The target was the pyridoxamine 5'-phosphate oxidase N-terminal domain-containing protein from Microcella.

Target sequence: MTDAASFLSLADEQYVLLTTTRRSGVDVATPVWVGRDGDALIVTTAASAGKTKRIRHTPRVTLQACDRVGAPTPGAPVVEGRAIVDESAEARERLDRAYREKYGAAYAAIRALQKVRGRSAGSSVVLRITQG

Starting minibinder sequence: QEEEFSEEERELMKELKKIFQEFRKNPKDFEEFVYFLKYEFGLENEKELDELLALFQEVAKQKDEESFLKLLRFLLRLFKAFQ

A model of the two together, with the target as the first chain:
Amino acid sequence: MTDAASFLSLADEQYVLLTTTRRSGVDVATPVWVGRDGDALIVTTAASAGKTKRIRHTPRVTLQACDRVGAPTPGAPVVEGRAIVDESAEARERLDRAYREKYGAAYAAIRALQKVRGRSAGSSVVLRITQG
Amino acid sequence: QEEEFSEEERELMKELKKIFQEFRKNPKDFEEFVYFLKYEFGLENEKELDELLALFQEVAKQKDEESFLKLLRFLLRLFKAFQ
């Protein structure tokens, strides 16, 4: 069993491999940036992304520390989580603050580019992931 | 080719110029930005990723408006292509 401190310490990783599941039962693993908001890990992704759609129908996920191309960190445990899609402005603001601190200029550039779209198509959401 | 930028694009240029000064201090942050684009916006074309990195290196080396505009135009093209 992974304790709560071990779960939340994943927010100290540059990347985690987030595994979500199709209705068919097939797992899809993608490396993601990760942050912390209280008792949860927070991830930002497109509202239309496959992982967003999969989480809406199957909120159980797994997480594992990995490198930027998704290769698992040797010895890193796979931990279970439950994800919800949080579309609130408050969640966005907390994630923006955490990610600007953690990912700096890279995140600032992403947000600047998102302003150029001008329309809300392809807007992003917050995935809030708690242990379990 | 006409070089007129919309008001929105001019504001992005100002903001990105400031951000790119930070990338020069820590070039790894630009690599992180590129990989985020790869995974979240589906930039699967290796040549496009390589070109982004090369354009950034040109901006960092020459520090002129022309190299920055090349990078900006390439980024905007990529970003619009995923609508």
């Amino acid at each position: 069993m992974t304790d709560a401190a071990s779960f939340l310490s994943l927010a100290d990783e540059q990347y985690v491999l987030l595994t979500t599941t199709r209705r068919s039962g097939v797992d899809v693993a993608t490396p993601v940036w990760v942050g912390r908001d209280g008792d949860a890990l927070i991830v930002t992704t497109a509202a239309s992304a496959g992982k967003t759609k999969r989480i809406r129908h199957t909120p159980r996920v797994t997480l594992q520390a990995c490198d930027r191309v998704g290769a698992p960190t040797p010895g890193a445990p796979v931990v279970e989580g439950r994800a919800i899609v949080d579309e609130s402005a408050e969640a966005r603001e907390r994630l923006d603050r955490a990610y600007r601190e953690k990912y700096g200029a890279a995140y600032a550039a992403i947000r600047a580019l998102q302003k150029v779209r001008g329309r809300s198509a392809g807007s992003s959401v917050v995935l809030r992931i708690t242990q379990g | 080719q006409e070089e007129e930028f919309s008001e929105e694009e001019r504001e992005l240029m100002k903001e990105l110029k400031k951000i790119f000064q930070e990338f020069r201090k820590n070039p790894k942050d630009f690599e992180e930005f590129v990989y985020f684009l790869k995974y979240e916006f589906g930039l699967e074309n290796e040549k496009e990723l390589d070109e982004l990195l090369a354009l950034f290196q040109e901006v960092a080396k020459q520090k002129d408006e022309e190299s920055f505009l090349k990078l900006l135009r390439f980024l905007l093209r990529l970003f619009k292509a995923f609508q």

All structures, gains and losses described here were estimated by computation, not measured.

The variant p.Leu37Gln + p.Gly42Glu had much weaker predicted binding than the starting design, the initial baseline. Leu37, in binder helix 2, had rested against target Ile110, whereas glutamine only grazed Ile110 and Leu113. Loop position 42 made no steady contact with either side chain. Binder Glu40 gained a hydrogen bond to the target Ala46 backbone, but placing a polar amide beside hydrophobic residues may have cost more.

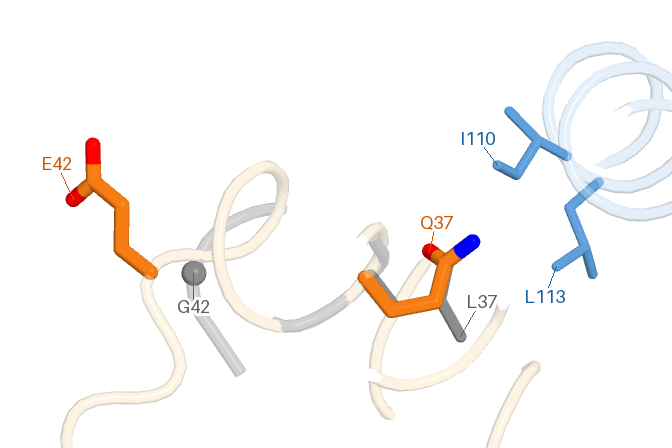
Swaps p.Leu37Gln + p.Gly42Glu with target Ile110 and Leu113; old side chains are gray, new ones orange and target residues blue. Each close-up shows one of several predicted models, with close polar atoms joined by dashes; the description keeps to bonds found in a majority of the models.

With p.Glu8Val + p.Leu75Tyr, computed binding went down sharply. Position 8, in helix 1, stayed at the margin of target Lys115 and Val116. In helix 4, Tyr75 met target Leu113 as leucine had. Binder Leu37 gained contact with Leu113, but binder Phe79 lost it, and binder Ile19 left target Ala105. The bulkier tyrosine may have disturbed the surrounding packing.

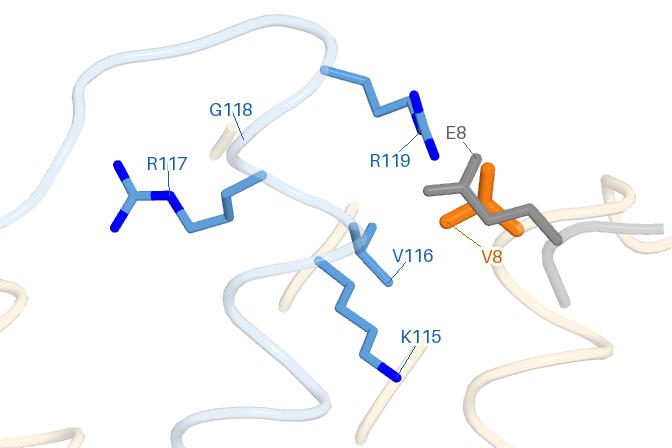
Swap p.Glu8Val with target residues Lys115 to Arg119.

The pair p.Glu15Met + p.Phe33Val gave a predicted loss. Met15, in helix 1, still touched target Ala112 but could not keep glutamate's salt bridge to Lys115. In helix 2, Phe33 had spanned target Ala106, Ala109, Ile110 and Leu113, while valine reached only Ala106 and Ile110. Either the missing charge pair or the poorer hydrophobic coverage could have been responsible.

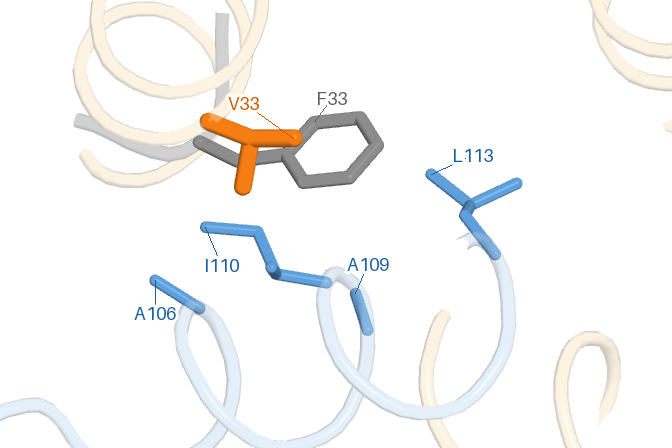
Swap p.Phe33Val with target Ala106, Ala109, Ile110 and Leu113.

Predicted binding was stronger with p.Tyr39Phe + p.Phe41Thr, and both helix 2 swaps entered the baseline. Tyr39 had lain against target Pro31; without the hydroxyl, the ring also reached Tyr15 and Val32, suggesting a better fit to this largely nonpolar patch. Thr41 gave up phenylalanine's contact with target Arg117. New hydrogen bonds joined binder Glu32, Tyr35 and Glu40 to target Trp33, Arg68 and the Ala46 backbone, respectively, while binder Glu15 lost its salt bridge. Neither swap could be credited alone.

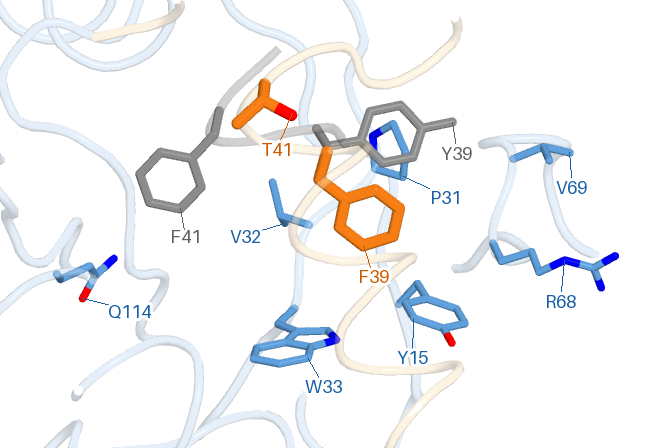
Swaps p.Tyr39Phe + p.Phe41Thr with target residues including Tyr15, Pro31, Val32 and Arg68.

Introducing p.Leu12Trp + p.Met13Trp into helix 1 weakened predicted binding. Leu12 had contacted target Ala112, Lys115 and Val116, and tryptophan, despite its size, missed Lys115. Position 13 had no stable target partner before or after. Binder Tyr35 also lost its hydrogen bond to target Arg68, so the adjacent large rings may have shifted how the binder sat.

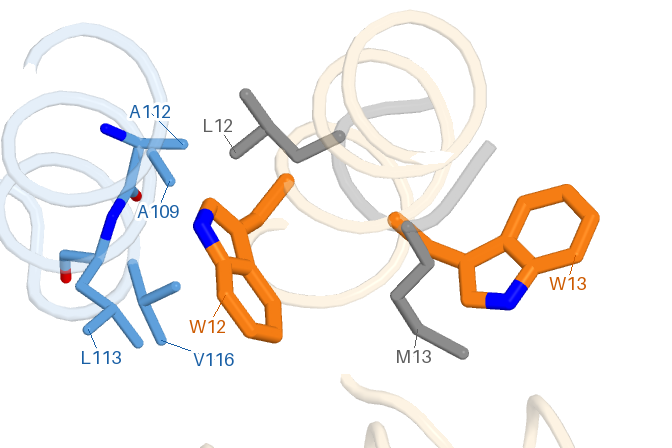
Swaps p.Leu12Trp + p.Met13Trp with target Ala109, Ala112, Leu113 and Val116, the old binder overlaid on the new pose.

A large predicted loss followed p.Glu32Asp + p.Leu37Lys in helix 2. The binder could not be placed reliably, so its new contacts were unknown. In the baseline, Glu32 hydrogen-bonded to target Gln14, Tyr15 and Trp33, and Leu37 touched target Ile110. Aspartate may have been too short for that network, and lysine probably brought a charge into nonpolar surroundings.

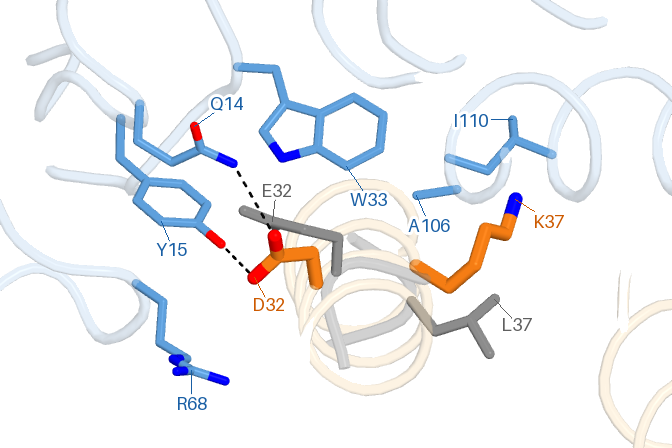
Swaps p.Glu32Asp + p.Leu37Lys with target residues including Gln14, Tyr15, Trp33 and Ile110.

Computed binding went up with p.Leu12Ile + p.Tyr35Asn, which became the baseline. Ile12 preserved leucine's contacts with target Ala112, Lys115 and Val116. In helix 2, Asn35 stayed against target Arg68, but its small amide hydrogen-bonded to target Tyr15, whereas tyrosine had bonded to Arg68. Binder Ile19 and Phe23 lost contact with target Ala105. The redirected bond or the shape of isoleucine may have helped, but their effects were not separated.

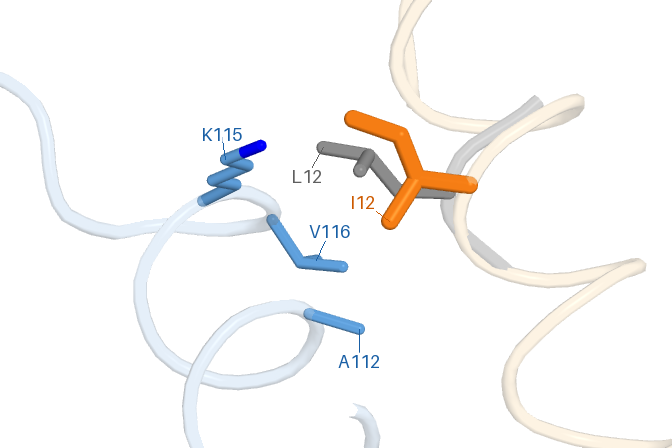
Swap p.Leu12Ile with target Ala112, Lys115 and Val116.

The variant p.Glu4Gln + p.Phe82Gln produced a predicted gain and was carried forward. In the N-terminal loop, Glu4 had lacked a steady partner, whereas Gln4 formed a backbone hydrogen bond with target Arg117. In helix 4, Phe82 had only brushed target Ala49, and Gln82 made no lasting contact. Binder Ile19 and Phe23 regained target Ala105, while binder Glu9 left target Val116. A better-placed loop or the removal of a little-used hydrophobic ring could have contributed.

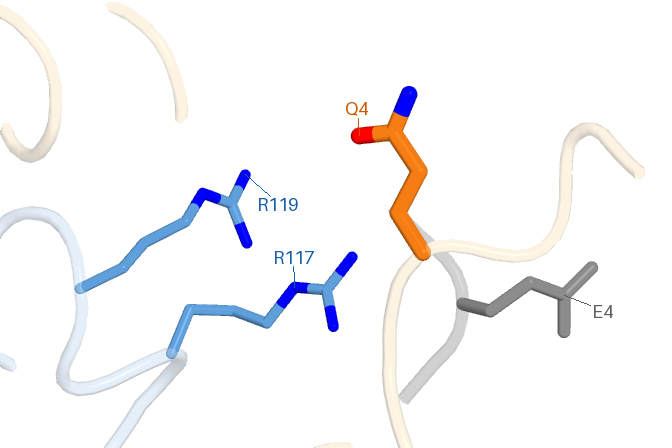
Swap p.Glu4Gln with target Arg117 and Arg119.

For p.Asp29Gln + p.Lys38Leu, both in helix 2, predicted binding was weaker. Asp29 had touched target Ala105; glutamine added Gly104 and hydrogen bonds to the backbone of Ala105 and Ala106. Leu38 removed a positive charge near target Arg68 and made no steady contact itself. Binder Glu15 also recovered its salt bridge to target Lys115. These seemingly favorable changes did not explain the result.

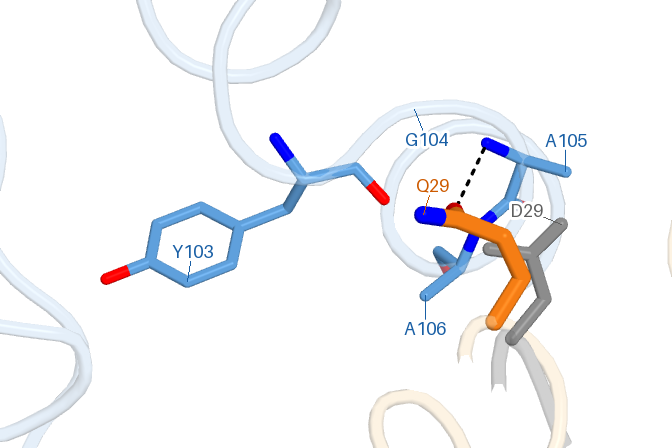
Swap p.Asp29Gln with target Tyr103, Gly104, Ala105 and Ala106.

The combination p.Asp29Gln + p.Leu76Lys drove computed binding far down. Gln29 repeated its added contacts. In helix 4, Leu76 had skimmed target Leu113, Val116 and Ser120, and lysine settled against Val116. The binder's Glu15 salt bridge returned, but its Leu16 lost target Ala109 and Leu113. The drop exceeded that of the previous variant, suggesting that a charge at position 76 was poorly accommodated.

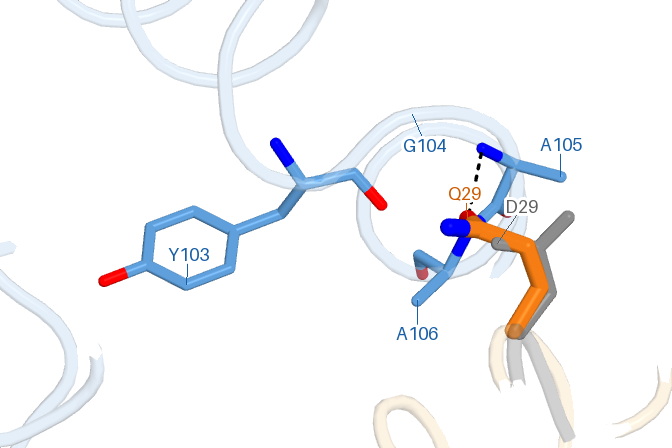
Swap p.Asp29Gln with the target stretch from Tyr103 to Ala106.

A predicted loss came with p.Glu32Leu + p.Thr41Glu. Leu32 lay against target Gln14, Tyr15 and Tyr103, but its side chain could not make glutamate's hydrogen bonds to Gln14, Tyr15 and Trp33. Position 41 remained without a steady partner, and binder Glu40 lost its bond to the target Ala46 backbone. Added packing apparently did not replace the polar network.

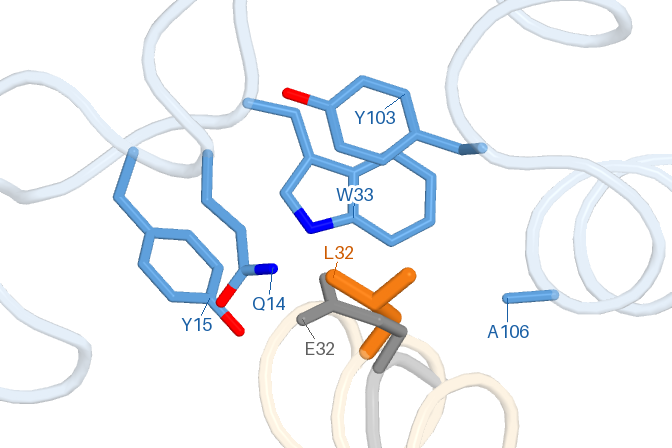
Swap p.Glu32Leu with target Gln14, Tyr15, Trp33, Tyr103 and Ala106.

With p.Lys38Leu + p.Gly42Glu, computed binding went down. Leu38 again removed the like-charge approach to target Arg68, and Glu42, unlike glycine, lightly touched target Ala49 and Gly50. The contacts offered no clear cause. Both Leu38 variants fell below the baseline, hinting that lysine was useful there, although losing a flexible loop glycine may also have mattered.

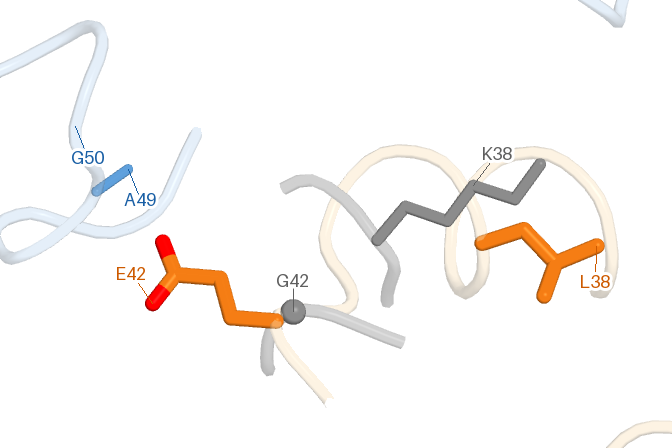
Swaps p.Lys38Leu + p.Gly42Glu with target Ala49 and Gly50, the old binder overlaid on the new pose.

Predicted binding was much weaker for p.Leu37Gln + p.Glu44Arg. In this baseline Leu37 only grazed target Ile110, as did glutamine, and loop position 44 engaged the target in neither form. Binder Glu15 regained target Ala112 and Lys115, so the contacts did not account for the drop. Leu37 may instead have supported the binder's own hydrophobic core.

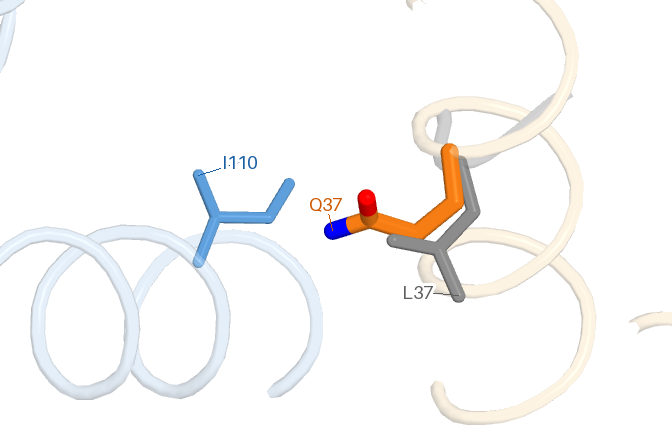
Swap p.Leu37Gln with target Ile110.

The variant p.Leu37Gln + p.Thr41Glu also gave a large predicted loss. Position 37 kept its marginal contact with target Ile110, and Glu41, like threonine, found no stable partner. Gln37 had now accompanied a steep fall alongside three different swaps, making it the likely common cause, though it was never tested alone.

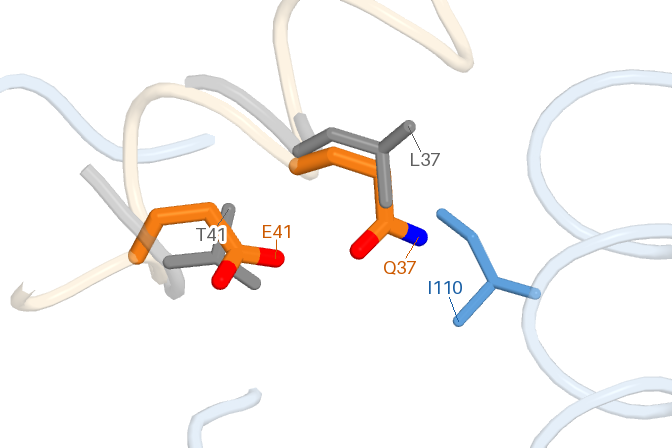
Swaps p.Leu37Gln + p.Thr41Glu with target Ile110.

After p.Glu51Lys + p.Leu76Lys, computed binding fell steeply. Binder position 51, in helix 3, made no steady target contact with either charge. Lys76 again met target Val116 more fully than leucine had, so lost contact was not the explanation. Both Lys76 variants fared very poorly, consistent with a structural need for a hydrophobic residue there, although the charge reversal at position 51 could have added to the cost.

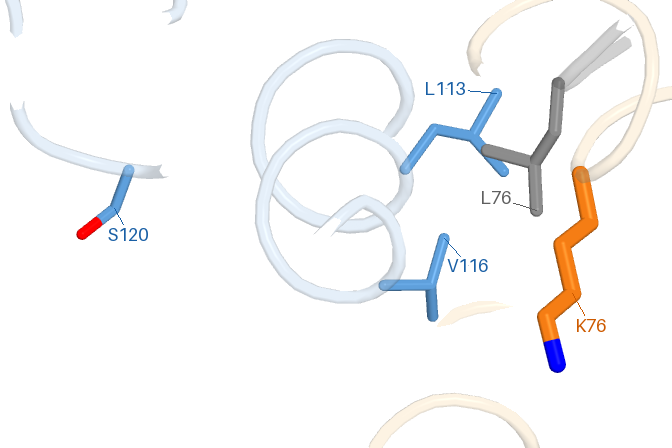
Swap p.Leu76Lys with target Leu113, Val116 and Ser120.

The helix 2 pair p.Asn35Asp + p.Leu37Phe made predicted binding weaker. Asp35 kept the hydrogen bond to target Tyr15, packed against that residue and added a salt bridge to Arg68. Phe37 leaned on target Leu113, whereas leucine had brushed Ile110. Binder Glu32, however, lost its hydrogen bond and packing with target Tyr15, perhaps displaced by the nearby negative charge or by a shift around the larger ring.

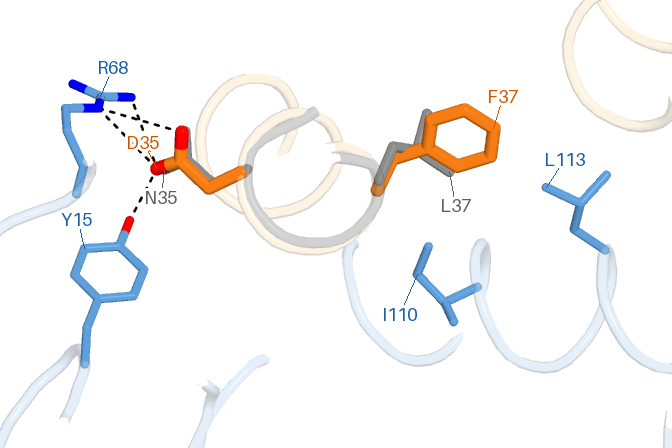
Swaps p.Asn35Asp + p.Leu37Phe with target Tyr15, Arg68, Ile110 and Leu113.

The swaps p.Gln4Tyr + p.Phe39Lys brought a large predicted loss. Tyr4 lacked the backbone hydrogen bond to target Arg117. Lys39 bonded to the target Pro31 backbone but surrendered the ring's packing against Tyr15, Pro31, Val32 and Arg68. Binder Phe36 and Glu40 also lost target Thr44 and Thr45, respectively, suggesting that Phe39 had helped seat this part of helix 2.

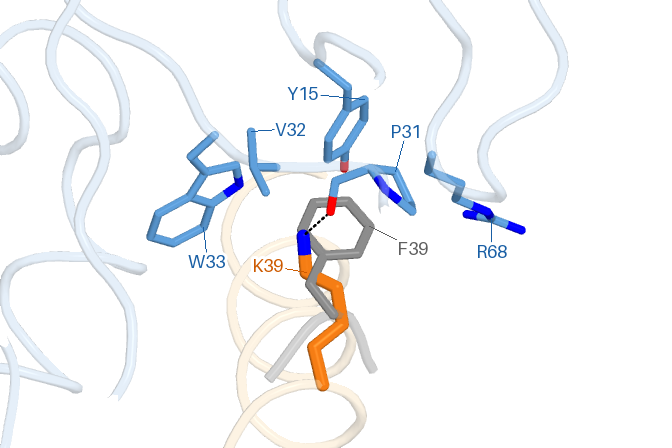
Swap p.Phe39Lys with target Tyr15, Pro31, Val32, Trp33 and Arg68.

The best design overall carried p.Glu4Gln + p.Leu12Ile + p.Tyr35Asn + p.Tyr39Phe + p.Phe41Thr + p.Phe82Gln. Its predicted binding was much stronger than that of the starting design, and its interface was modelled with confidence.

Final sequence: QEEQFSEEEREIMKELKKIFQEFRKNPKDFEEFVNFLKFETGLENEKELDELLALFQEVAKQKDEESFLKLLRFLLRLFKAQQ

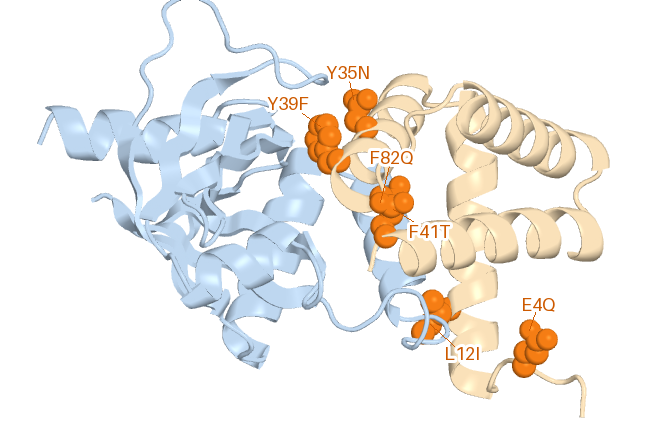
The whole final complex, with the target pale blue, the binder pale orange and side chains that differ from the start as orange spheres.

The predictions favored a binder that covered the target helix from Ala105 to Leu113, and the adjoining Val116, with hydrophobic side chains: aliphatic Ile12, Leu16, Ile19 and Leu75, and aromatic Phe23, Phe33 and Phe79. Around the target's strands they favored a mixed surface on helix 2. There, binder Phe36 met target Trp33, Thr44 and Ile110, and binder Phe39 covered target Tyr15, Pro31 and Val32. Among the polar side chains, binder Glu32 bonded to target Gln14, Tyr15 and Trp33, binder Asn35 to target Tyr15, and binder Glu40 to target Thr45, Ala46 and Lys51. The binder's Gln4, Phe5 and Glu9 held target Arg117.

The predictions, all drawn from paired swaps, most consistently disfavored polar or charged replacements for binder Leu37 and Leu76, even though these leucines hardly touched the target in the best design. They also argued against bulky rings at positions 12 and 75, a shorter or nonpolar residue at 32, a small one at 33, leucine at 38 and lysine at 39. Extra hydrogen bonds or salt bridges did not by themselves ensure stronger predicted binding.